Client: The site on the HTH-type transcriptional regulator PuuR combines greasy helical surface with polar loops and charged side chains. How can a binder cover the hydrocarbon without stranding polar groups away from water?

The target sequence is: MSETNLILIGQKLKKIRKKQKLTLREVAQRMECSSPFLSMLENGRSGISLSKLQRLLSIYGLTMADLVENSSFSDRVVTLNEAAPLGNGRDSEGTEALLLVRNSSEKMMEPVLFRVQPGATLGPMQHLGEEFCYVIEGRFDVTLIDPDTGMREMYHLNAGDTIYHPSTTPHIWHNPSPDRLGVFIGAVTPPSF

The starting minibinder, 63 residues long, is: MSEFEEFAEFAKKMLKELREQYRKAAKDFKSGKISPKSFERSLKYIKKKLEFIFSLFYFIFKQ

Folding the sequences together gives this model.
Amino acid sequence: MSETNLILIGQKLKKIRKKQKLTLREVAQRMECSSPFLSMLENGRSGISLSKLQRLLSIYGLTMADLVENSSFSDRVVTLNEAAPLGNGRDSEGTEALLLVRNSSEKMMEPVLFRVQPGATLGPMQHLGEEFCYVIEGRFDVTLIDPDTGMREMYHLNAGDTIYHPSTTPHIWHNPSPDRLGVFIGAVTPPSF
Amino acid sequence: MSEFEEFAEFAKKMLKELREQYRKAAKDFKSGKISPKSFERSLKYIKKKLEFIFSLFYFIFKQ
Repeated sequence: MSETNLILIGQKLKKIRKKQKLTLREVAQRMECSSPFLSMLENGRSGISLSKLQRLLSIYGLTMADLVENSSFSDRVVTLNEAAPLGNGRDSEGTEALLLVRNSSEKMMEPVLFRVQPGATLGPMQHLGEEFCYVIEGRFDVTLIDPDTGMREMYHLNAGDTIYHPSTTPHIWHNPSPDRLGVFIGAVTPPSF
Repeated sequence: MSEFEEFAEFAKKMLKELREQYRKAAKDFKSGKISPKSFERSLKYIKKKLEFIFSLFYFIFKQ
């Protein structure tokens, strides 16, 4: 392992602190350590014991697992090739979901790109919050189900169209094309993944 | 428990989660549910997480 790895992790810790708008002095006080030590740590010039790292992360409201998820990072830009795949409950046959932001405990929205193969169906889905979706490519039949009555309403969306609904409204996305990929972005708040 | 033992337990948990991610991606790829490009993205994601866990070990135990 090179000093590059120390710098990388130190930079992540610095960005987490700055995102929470905390000074070195404020964090050092809570850590019962010196500000110079914390500065050296953030610049990759010093390591830290496991117990002290866990304490530092707890001050930020994070766990070691959150740090592995890269929940606070320097990169504002996520290219499509870098987008993290999502494989939890939303992976229906013939669909894939890509997270368009870095995972972070502080984010209030979760934009996801969905690719839906010809004839494939995504959902039914239901979760807390609200969301809007924008169709990038192809066509979609979107079914919303009234949570009180069970009434179904289908909307036909083309590329460039949007739809908004509470996420608590059960929703189904179907690609009716026999041979063309459908692509849309959904942005949900609060994050559901 | 020692810090070595505690880190080992953390790493074991993370590796178990990554193994499950790989298993699902591989199953979906073999069945045709995801494209080769989508499978490649999953592998790159898993690789990045593994590399970060190694970097964490170095960050904590380099002395």

Consultant: It has to match both shape and chemistry, here using two helices. All structures and changes in binding discussed here are computed predictions, with no laboratory measurement behind them.

Client: The first variant changes the binder's Tyr45 to Arg and Glu51 to Lys, both in helix 2. Tyr45 rests on the target's Ala84 and Pro85, while Glu51 has no lasting partner. What happens?

Consultant: Predicted affinity is much higher, and this becomes the working design. The binder shifts, and Arg45 forms a salt bridge with target Glu82 and a hydrogen bond to Thr79, despite the target's positive Arg102 nearby. Lys51 makes no lasting contact. The new polar pairing may help, but neither replacement is tested alone.

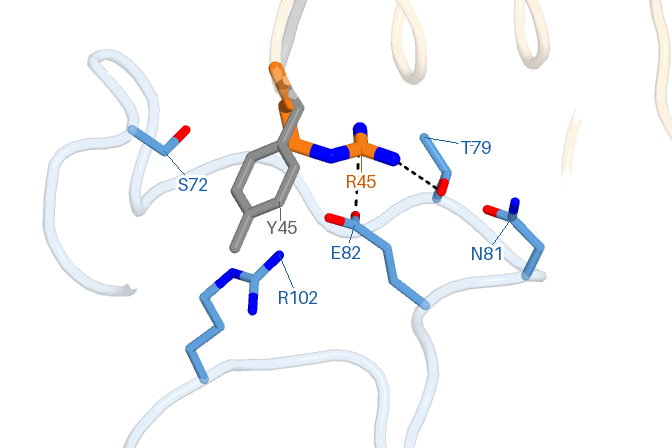
Tyr45 to Arg near target Thr79, Glu82 and Arg102, with the old binder overlaid on the new pose, the old side chain gray, the new one orange and target residues blue. Only one of the repeated predictions is pictured each time, with dashes for its possible hydrogen bonds; the description keeps to bonds found in a majority of the models.

Client: What about Phe52 to Val? That helix 2 ring touches target Ile9, Lys12, Leu67, Val68 and Ser71.

Consultant: This variant is predicted to bind more tightly and is carried forward. Val52 keeps only target Lys12 and Val68, but binder Arg45 gains a salt bridge to target Glu106, and binder Tyr58 reaches target Asn5. A smaller side chain may let the helix settle better.

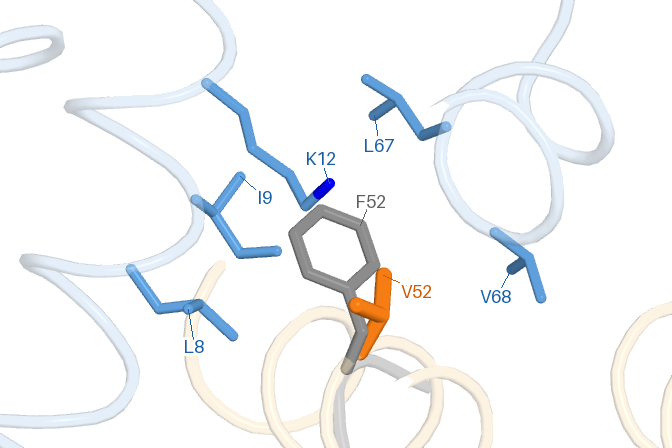
Phe52 to Val near target Ile9, Lys12 and Val68, with the old binder overlaid on the new pose.

Client: Next come Val52 to Trp and Phe59 to Val. Val52 meets target Lys12 and Val68, while Phe59, late in helix 2, nestles among target Leu6, Ile9, Leu13, Leu41, Ile48 and Leu53.

Consultant: The modelled interaction gets weaker, so neither is kept. Trp52 adds target Leu8 and Ile9. Val59 touches target Leu6, Ile9 and Gly47 and retains a backbone hydrogen bond with Ile48. Elsewhere, hydrogen bonds to target Ser51 and Asn103 disappear. Renewed bulk at 52 may unseat the helix, though this pair alone cannot assign blame.

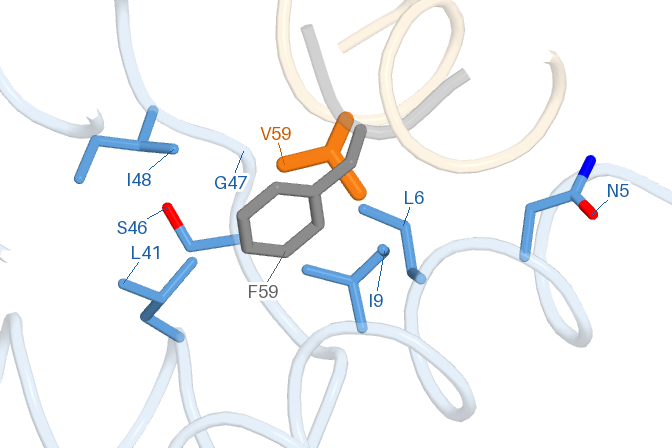
Phe59 to Val beside target Leu6, Ile9, Leu41 and Ile48.

Client: And Ser38 to Ala? This helix 2 serine only grazes target Ser105 and Phe193.

Consultant: Predicted affinity is essentially unchanged, and the working design stays. Ala38 has no stable contact, suggesting that the hydroxyl contributes little here.

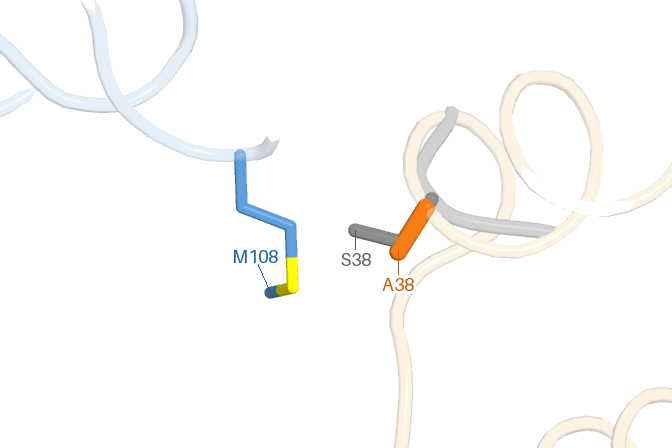
Ser38 to Ala near target Met108, with the old binder overlaid on the new pose.

Client: Suppose Ser38 to Tyr accompanies Phe59 to Val, altering both that glancing contact and the ring among the target's leucines and isoleucines?

Consultant: The variant is predicted to bind about as tightly, and is not adopted. Tyr38 hydrogen bonds to the backbone of target Lys107 and lies against Met108, Pro190 and Pro191. Val59 again gives up target Leu13, Leu41 and Leu53. Gains and losses might cancel, or both might be unimportant.

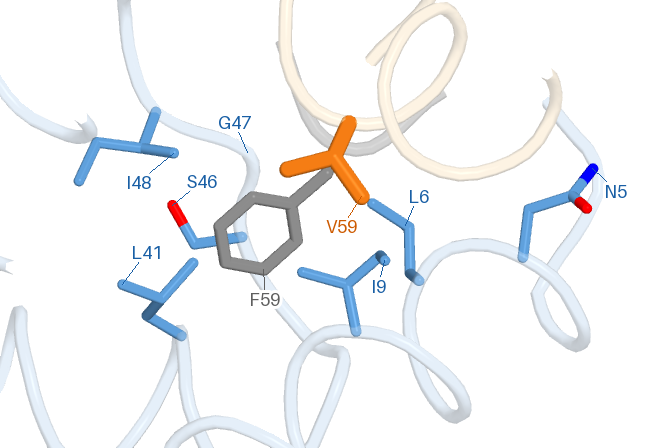
Phe59 to Val among target Leu6, Ile9, Gly47 and Ile48.

Client: How do Gln21 to His and Arg45 to Tyr fare? Gln21, in helix 1, hydrogen bonds to target Glu69, and Arg45 now engages target Asn103 and Glu106.

Consultant: Predicted affinity is lower, and both are dropped. The binder shifts, with Tyr45 against target Pro85 and His21 just brushing it. Binder Lys49 also loses its salt bridge to target Glu106. This fits a preference for arginine at 45, although His21 may share responsibility.

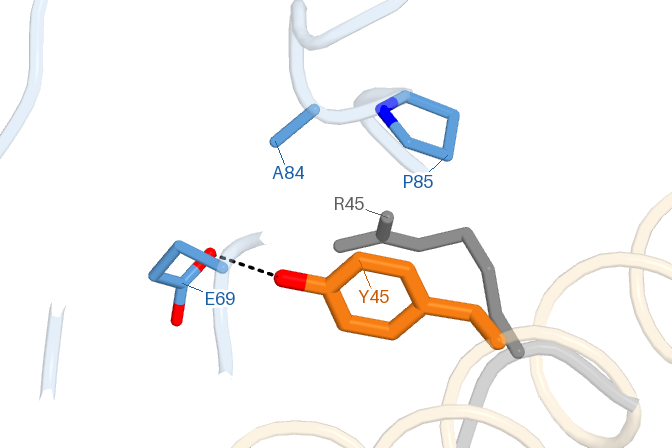
Arg45 to Tyr near target Glu69, Ala84 and Pro85, with the old binder overlaid on the new pose.

Client: Take Lys51 to Ser with Gln63 to His. Lys51 now leans on target Leu8, and Gln63, at the binder's tail, has no regular partner.

Consultant: The modelled interaction holds level, leaving the working design as it is. Ser51 scarcely reaches Leu8, while His63 meets target Leu6, Gly47 and Ile48. Binder Arg45 and Lys49 lose their salt bridges to target Glu106, so those may be dispensable or offset by the tail's contacts.

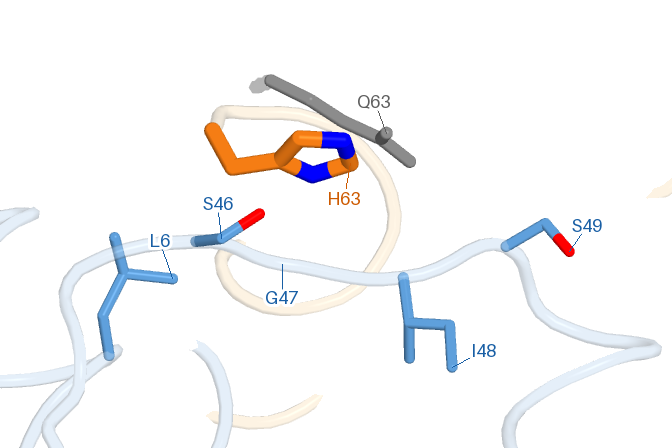
Gln63 to His beside target Leu6, Gly47 and Ile48.

Client: What of Glu6 to Ile and Ile60 to Trp? Glu6, in helix 1, touches target Leu50 and hydrogen bonds to Gln54. Ile60, in helix 2, sits against target Ser49, Leu50 and Leu53.

Consultant: This variant is predicted to bind far more weakly and is set aside. Ile6 keeps Leu50 but cannot make the hydrogen bond, and Trp60 loses Leu53. Hydrogen bonds to target Asn103 and Phe193 also vanish. The indole may be too large for its niche, but the effects of the two replacements cannot be separated.

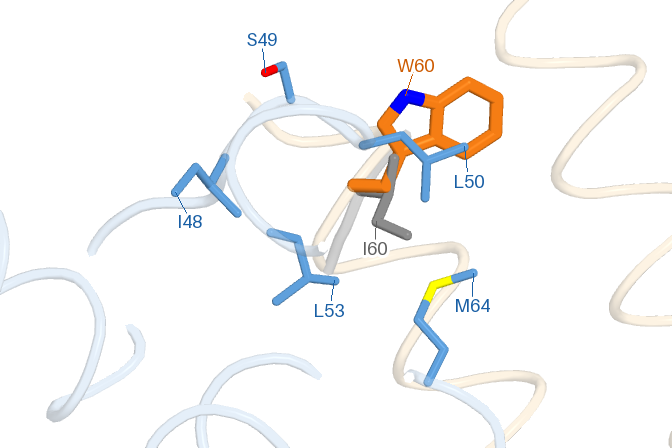
Ile60 to Trp against target Ser49, Leu50 and Leu53.

Client: Now consider Gln21 to Leu and Ser35 to Ala. Gln21 has its hydrogen bond to target Glu69, and Ser35, in the binder's loop, skims target Ser192.

Consultant: There is no appreciable change in predicted affinity, and neither is retained. Both new side chains lack stable contacts, so the glutamine's hydrogen bond appears optional.

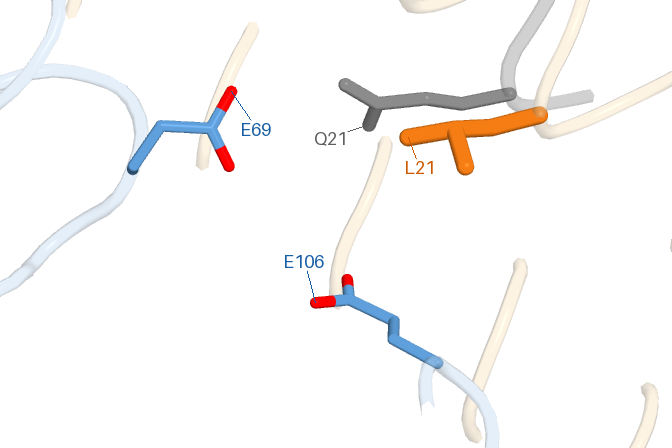
Gln21 to Leu near target Glu69 and Glu106.

Client: And Ser35 to Pro with Arg41 to Gln? Ser35 has that faint contact, while Arg41, in helix 2, hydrogen bonds to the backbone of target Phe193.

Consultant: Modelled binding is much the same, so the working design stands. Pro35 has no consistent partner, and Gln41 rests on target Asn103. Binder Arg45 loses its hydrogen bond to Asn103, and binder Lys49 its bridge to target Glu106. This polar network seems able to rearrange at little cost.

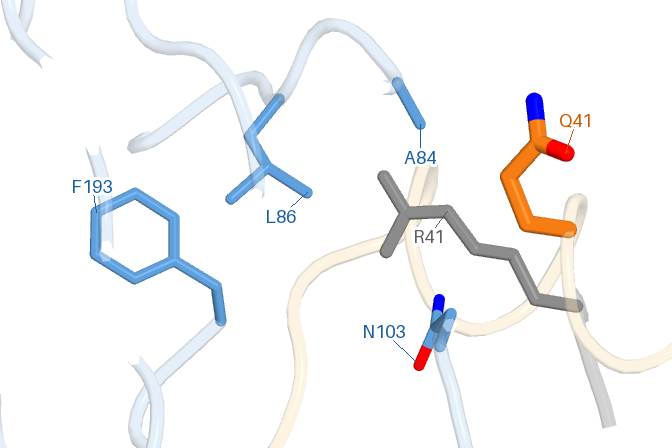
Arg41 to Gln near target Asn103 and Phe193.

Client: Also in helix 2, what about Lys37 to Phe and Lys49 to Ile? Lys37 grazes target Phe193. Lys49 lies along target Val68 and Glu69, forming salt bridges with Glu69 and Glu106.

Consultant: The modelled interaction gets weaker, and the lysines stay. Phe37 finds no lasting contact. Ile49 keeps Val68 but loses the salt bridges, and binder Arg45 leaves target Asn103. Removing positive charge beside the glutamates is a plausible cause, though it is not isolated.

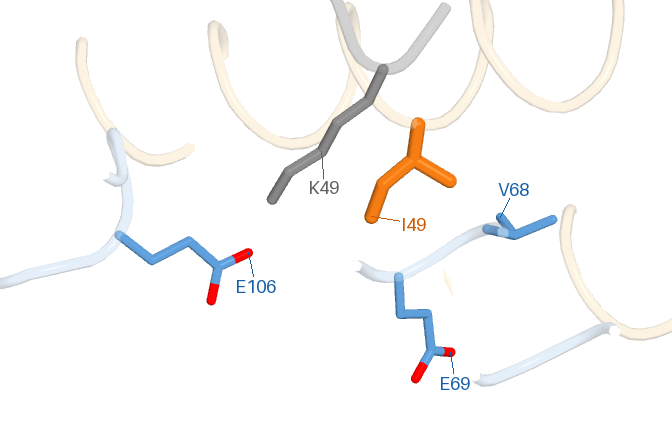
Lys49 to Ile beside target Val68, Glu69 and Glu106.

Client: How about Met14 to Gln, where helix 1 covers target Ala65 and Val68?

Consultant: Predicted affinity hardly moves, and Met14 remains. Gln14 touches the same residues, so a side chain of similar length may suffice even with a polar tip.

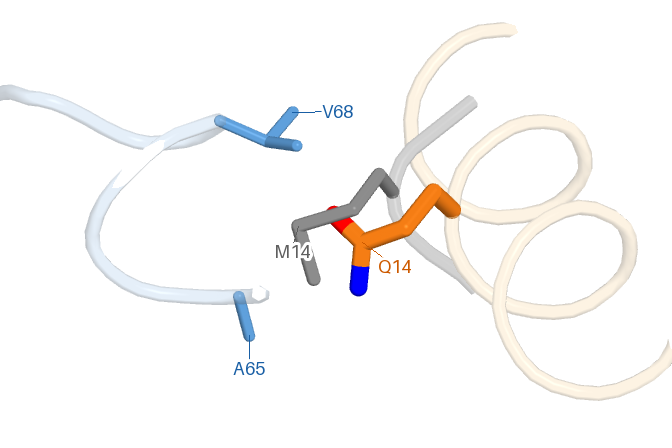
Met14 to Gln against target Ala65 and Val68.

Client: What does Ile60 to Arg do, at the contact with target Ser49, Leu50 and Leu53?

Consultant: Predicted affinity is far lower, so Ile60 stays. The binder cannot be placed reliably, which leaves its new contacts unknown. Burying a long, charged side chain against leucines is probably costly. Together with the tryptophan variant, this suggests a need for compact hydrocarbon.

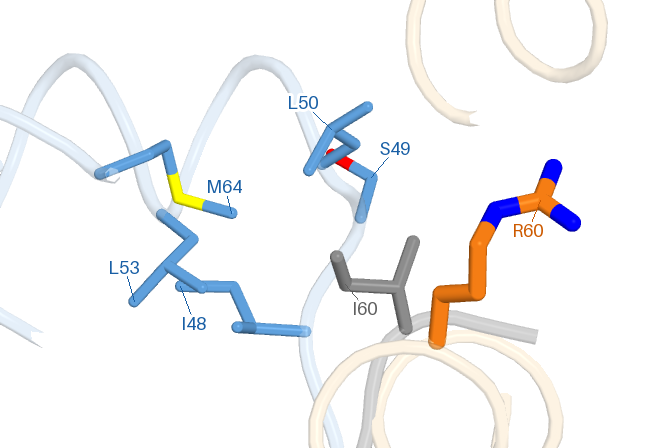
Ile60 to Arg with target Ser49, Leu50 and Leu53.

Client: And Phe59 to Val alone? The ring's partners include target Leu6, Ile9, Leu13, Leu41 and Leu53.

Consultant: It is predicted to bind about equally well, and the working design is unchanged. Val59 touches target Leu6, Ile9 and Gly47 and preserves the backbone bond to Ile48. The ring's deeper reach seems unnecessary, which points to Trp52 as the likely liability in that earlier pair.

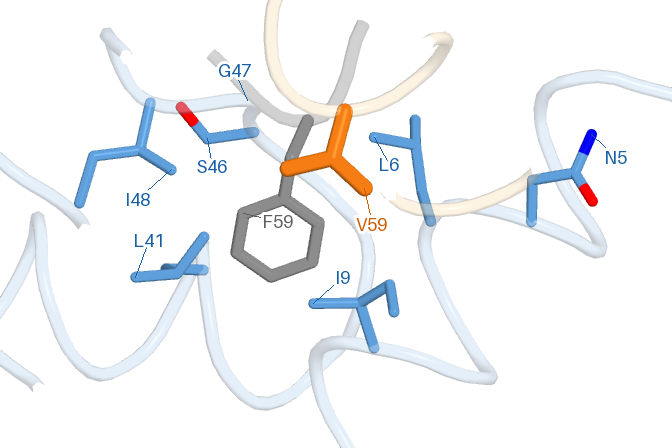
Phe59 to Val near target Ile9, Leu41, Gly47 and Ile48.

Client: Suppose Phe54 to Glu joins Phe59 to Val. Phe54, in helix 2, has no sustained target contact, while Phe59 occupies that same hydrophobic pocket.

Consultant: The modelled interaction gets stronger, and both enter the working design. Val59 sits as before, Glu54 just brushes target Asn5, and binder Lys51 gains a hydrogen bond to Asn5. Since Val59 alone is neutral, Glu54 appears to make the difference, at least alongside valine. It might orient Lys51, but its own slight contact explains little.

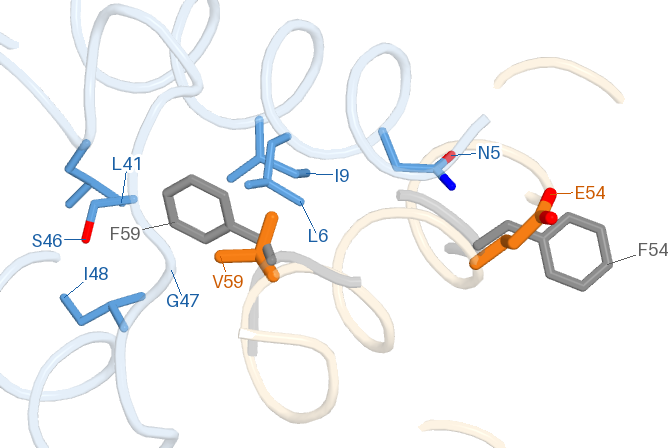
Phe59 to Val and Phe54 to Glu near target Asn5, Leu6, Ile9 and Ile48.

Client: What about Glu3 to Asp? Early in helix 1, Glu3 touches target Leu50 and hydrogen bonds to the Leu50 and Ser51 backbone and the Ser51 side chain.

Consultant: Predicted affinity is about level, and Glu3 is kept. Asp3 still touches Leu50 but loses the hydrogen bonds, presumably through shorter reach. Water may readily substitute for them.

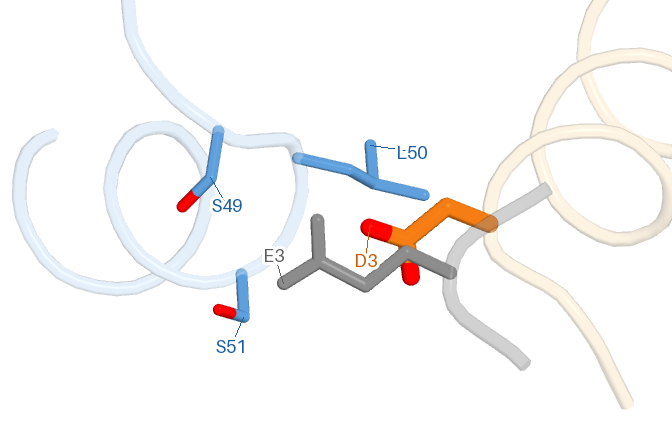
Glu3 to Asp beside target Ser49, Leu50 and Ser51.

Client: Which design comes out best overall?

Consultant: The one carrying Tyr45 to Arg, Glu51 to Lys, Phe52 to Val, Phe54 to Glu and Phe59 to Val. It is predicted to bind far more tightly than the start, with a confidently modelled interface.

Its sequence is: MSEFEEFAEFAKKMLKELREQYRKAAKDFKSGKISPKSFERSLKRIKKKLKVIESLFYVIFKQ

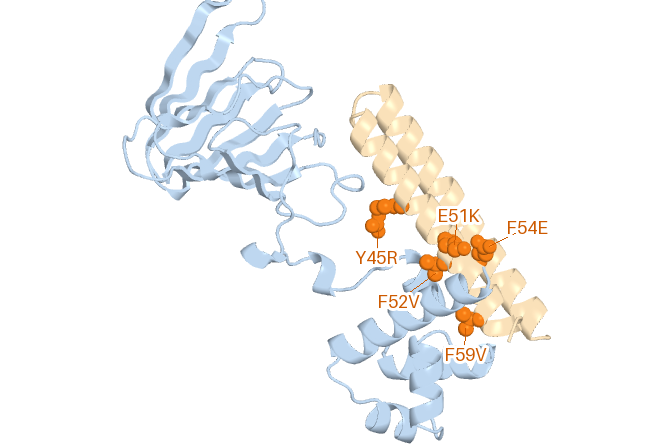
The whole final complex, with the target pale blue, the binder pale orange and side chains that differ from the start as orange spheres.

Client: So what does this target want from a binder?

Consultant: The predictions favor compact hydrophobic side chains along helix 2, especially Ile60 against target Leu50 and Leu53, and Val52 against target Lys12 and Val68. Position 59 accepts valine or phenylalanine, with its backbone bonded to target Ile48. Binder Phe10, Ile53 and Leu56 extend the greasy face, though they are never varied.

Around that face, the favored designs carry Arg45 near target Asn103, Lys49 against target Glu69, and Lys51 with Glu54 near target Asn5. That evidence comes from paired replacements, so individual credit is less certain. Binder positions 3, 14, 35, 38, 41 and 63 tolerate the replacements tried.

The predictions argue against arginine at 60 and, more tentatively, against large rings at 52 or 60 and losing positive charge at 45 or 49. Extra contacts alone do not reliably raise predicted affinity.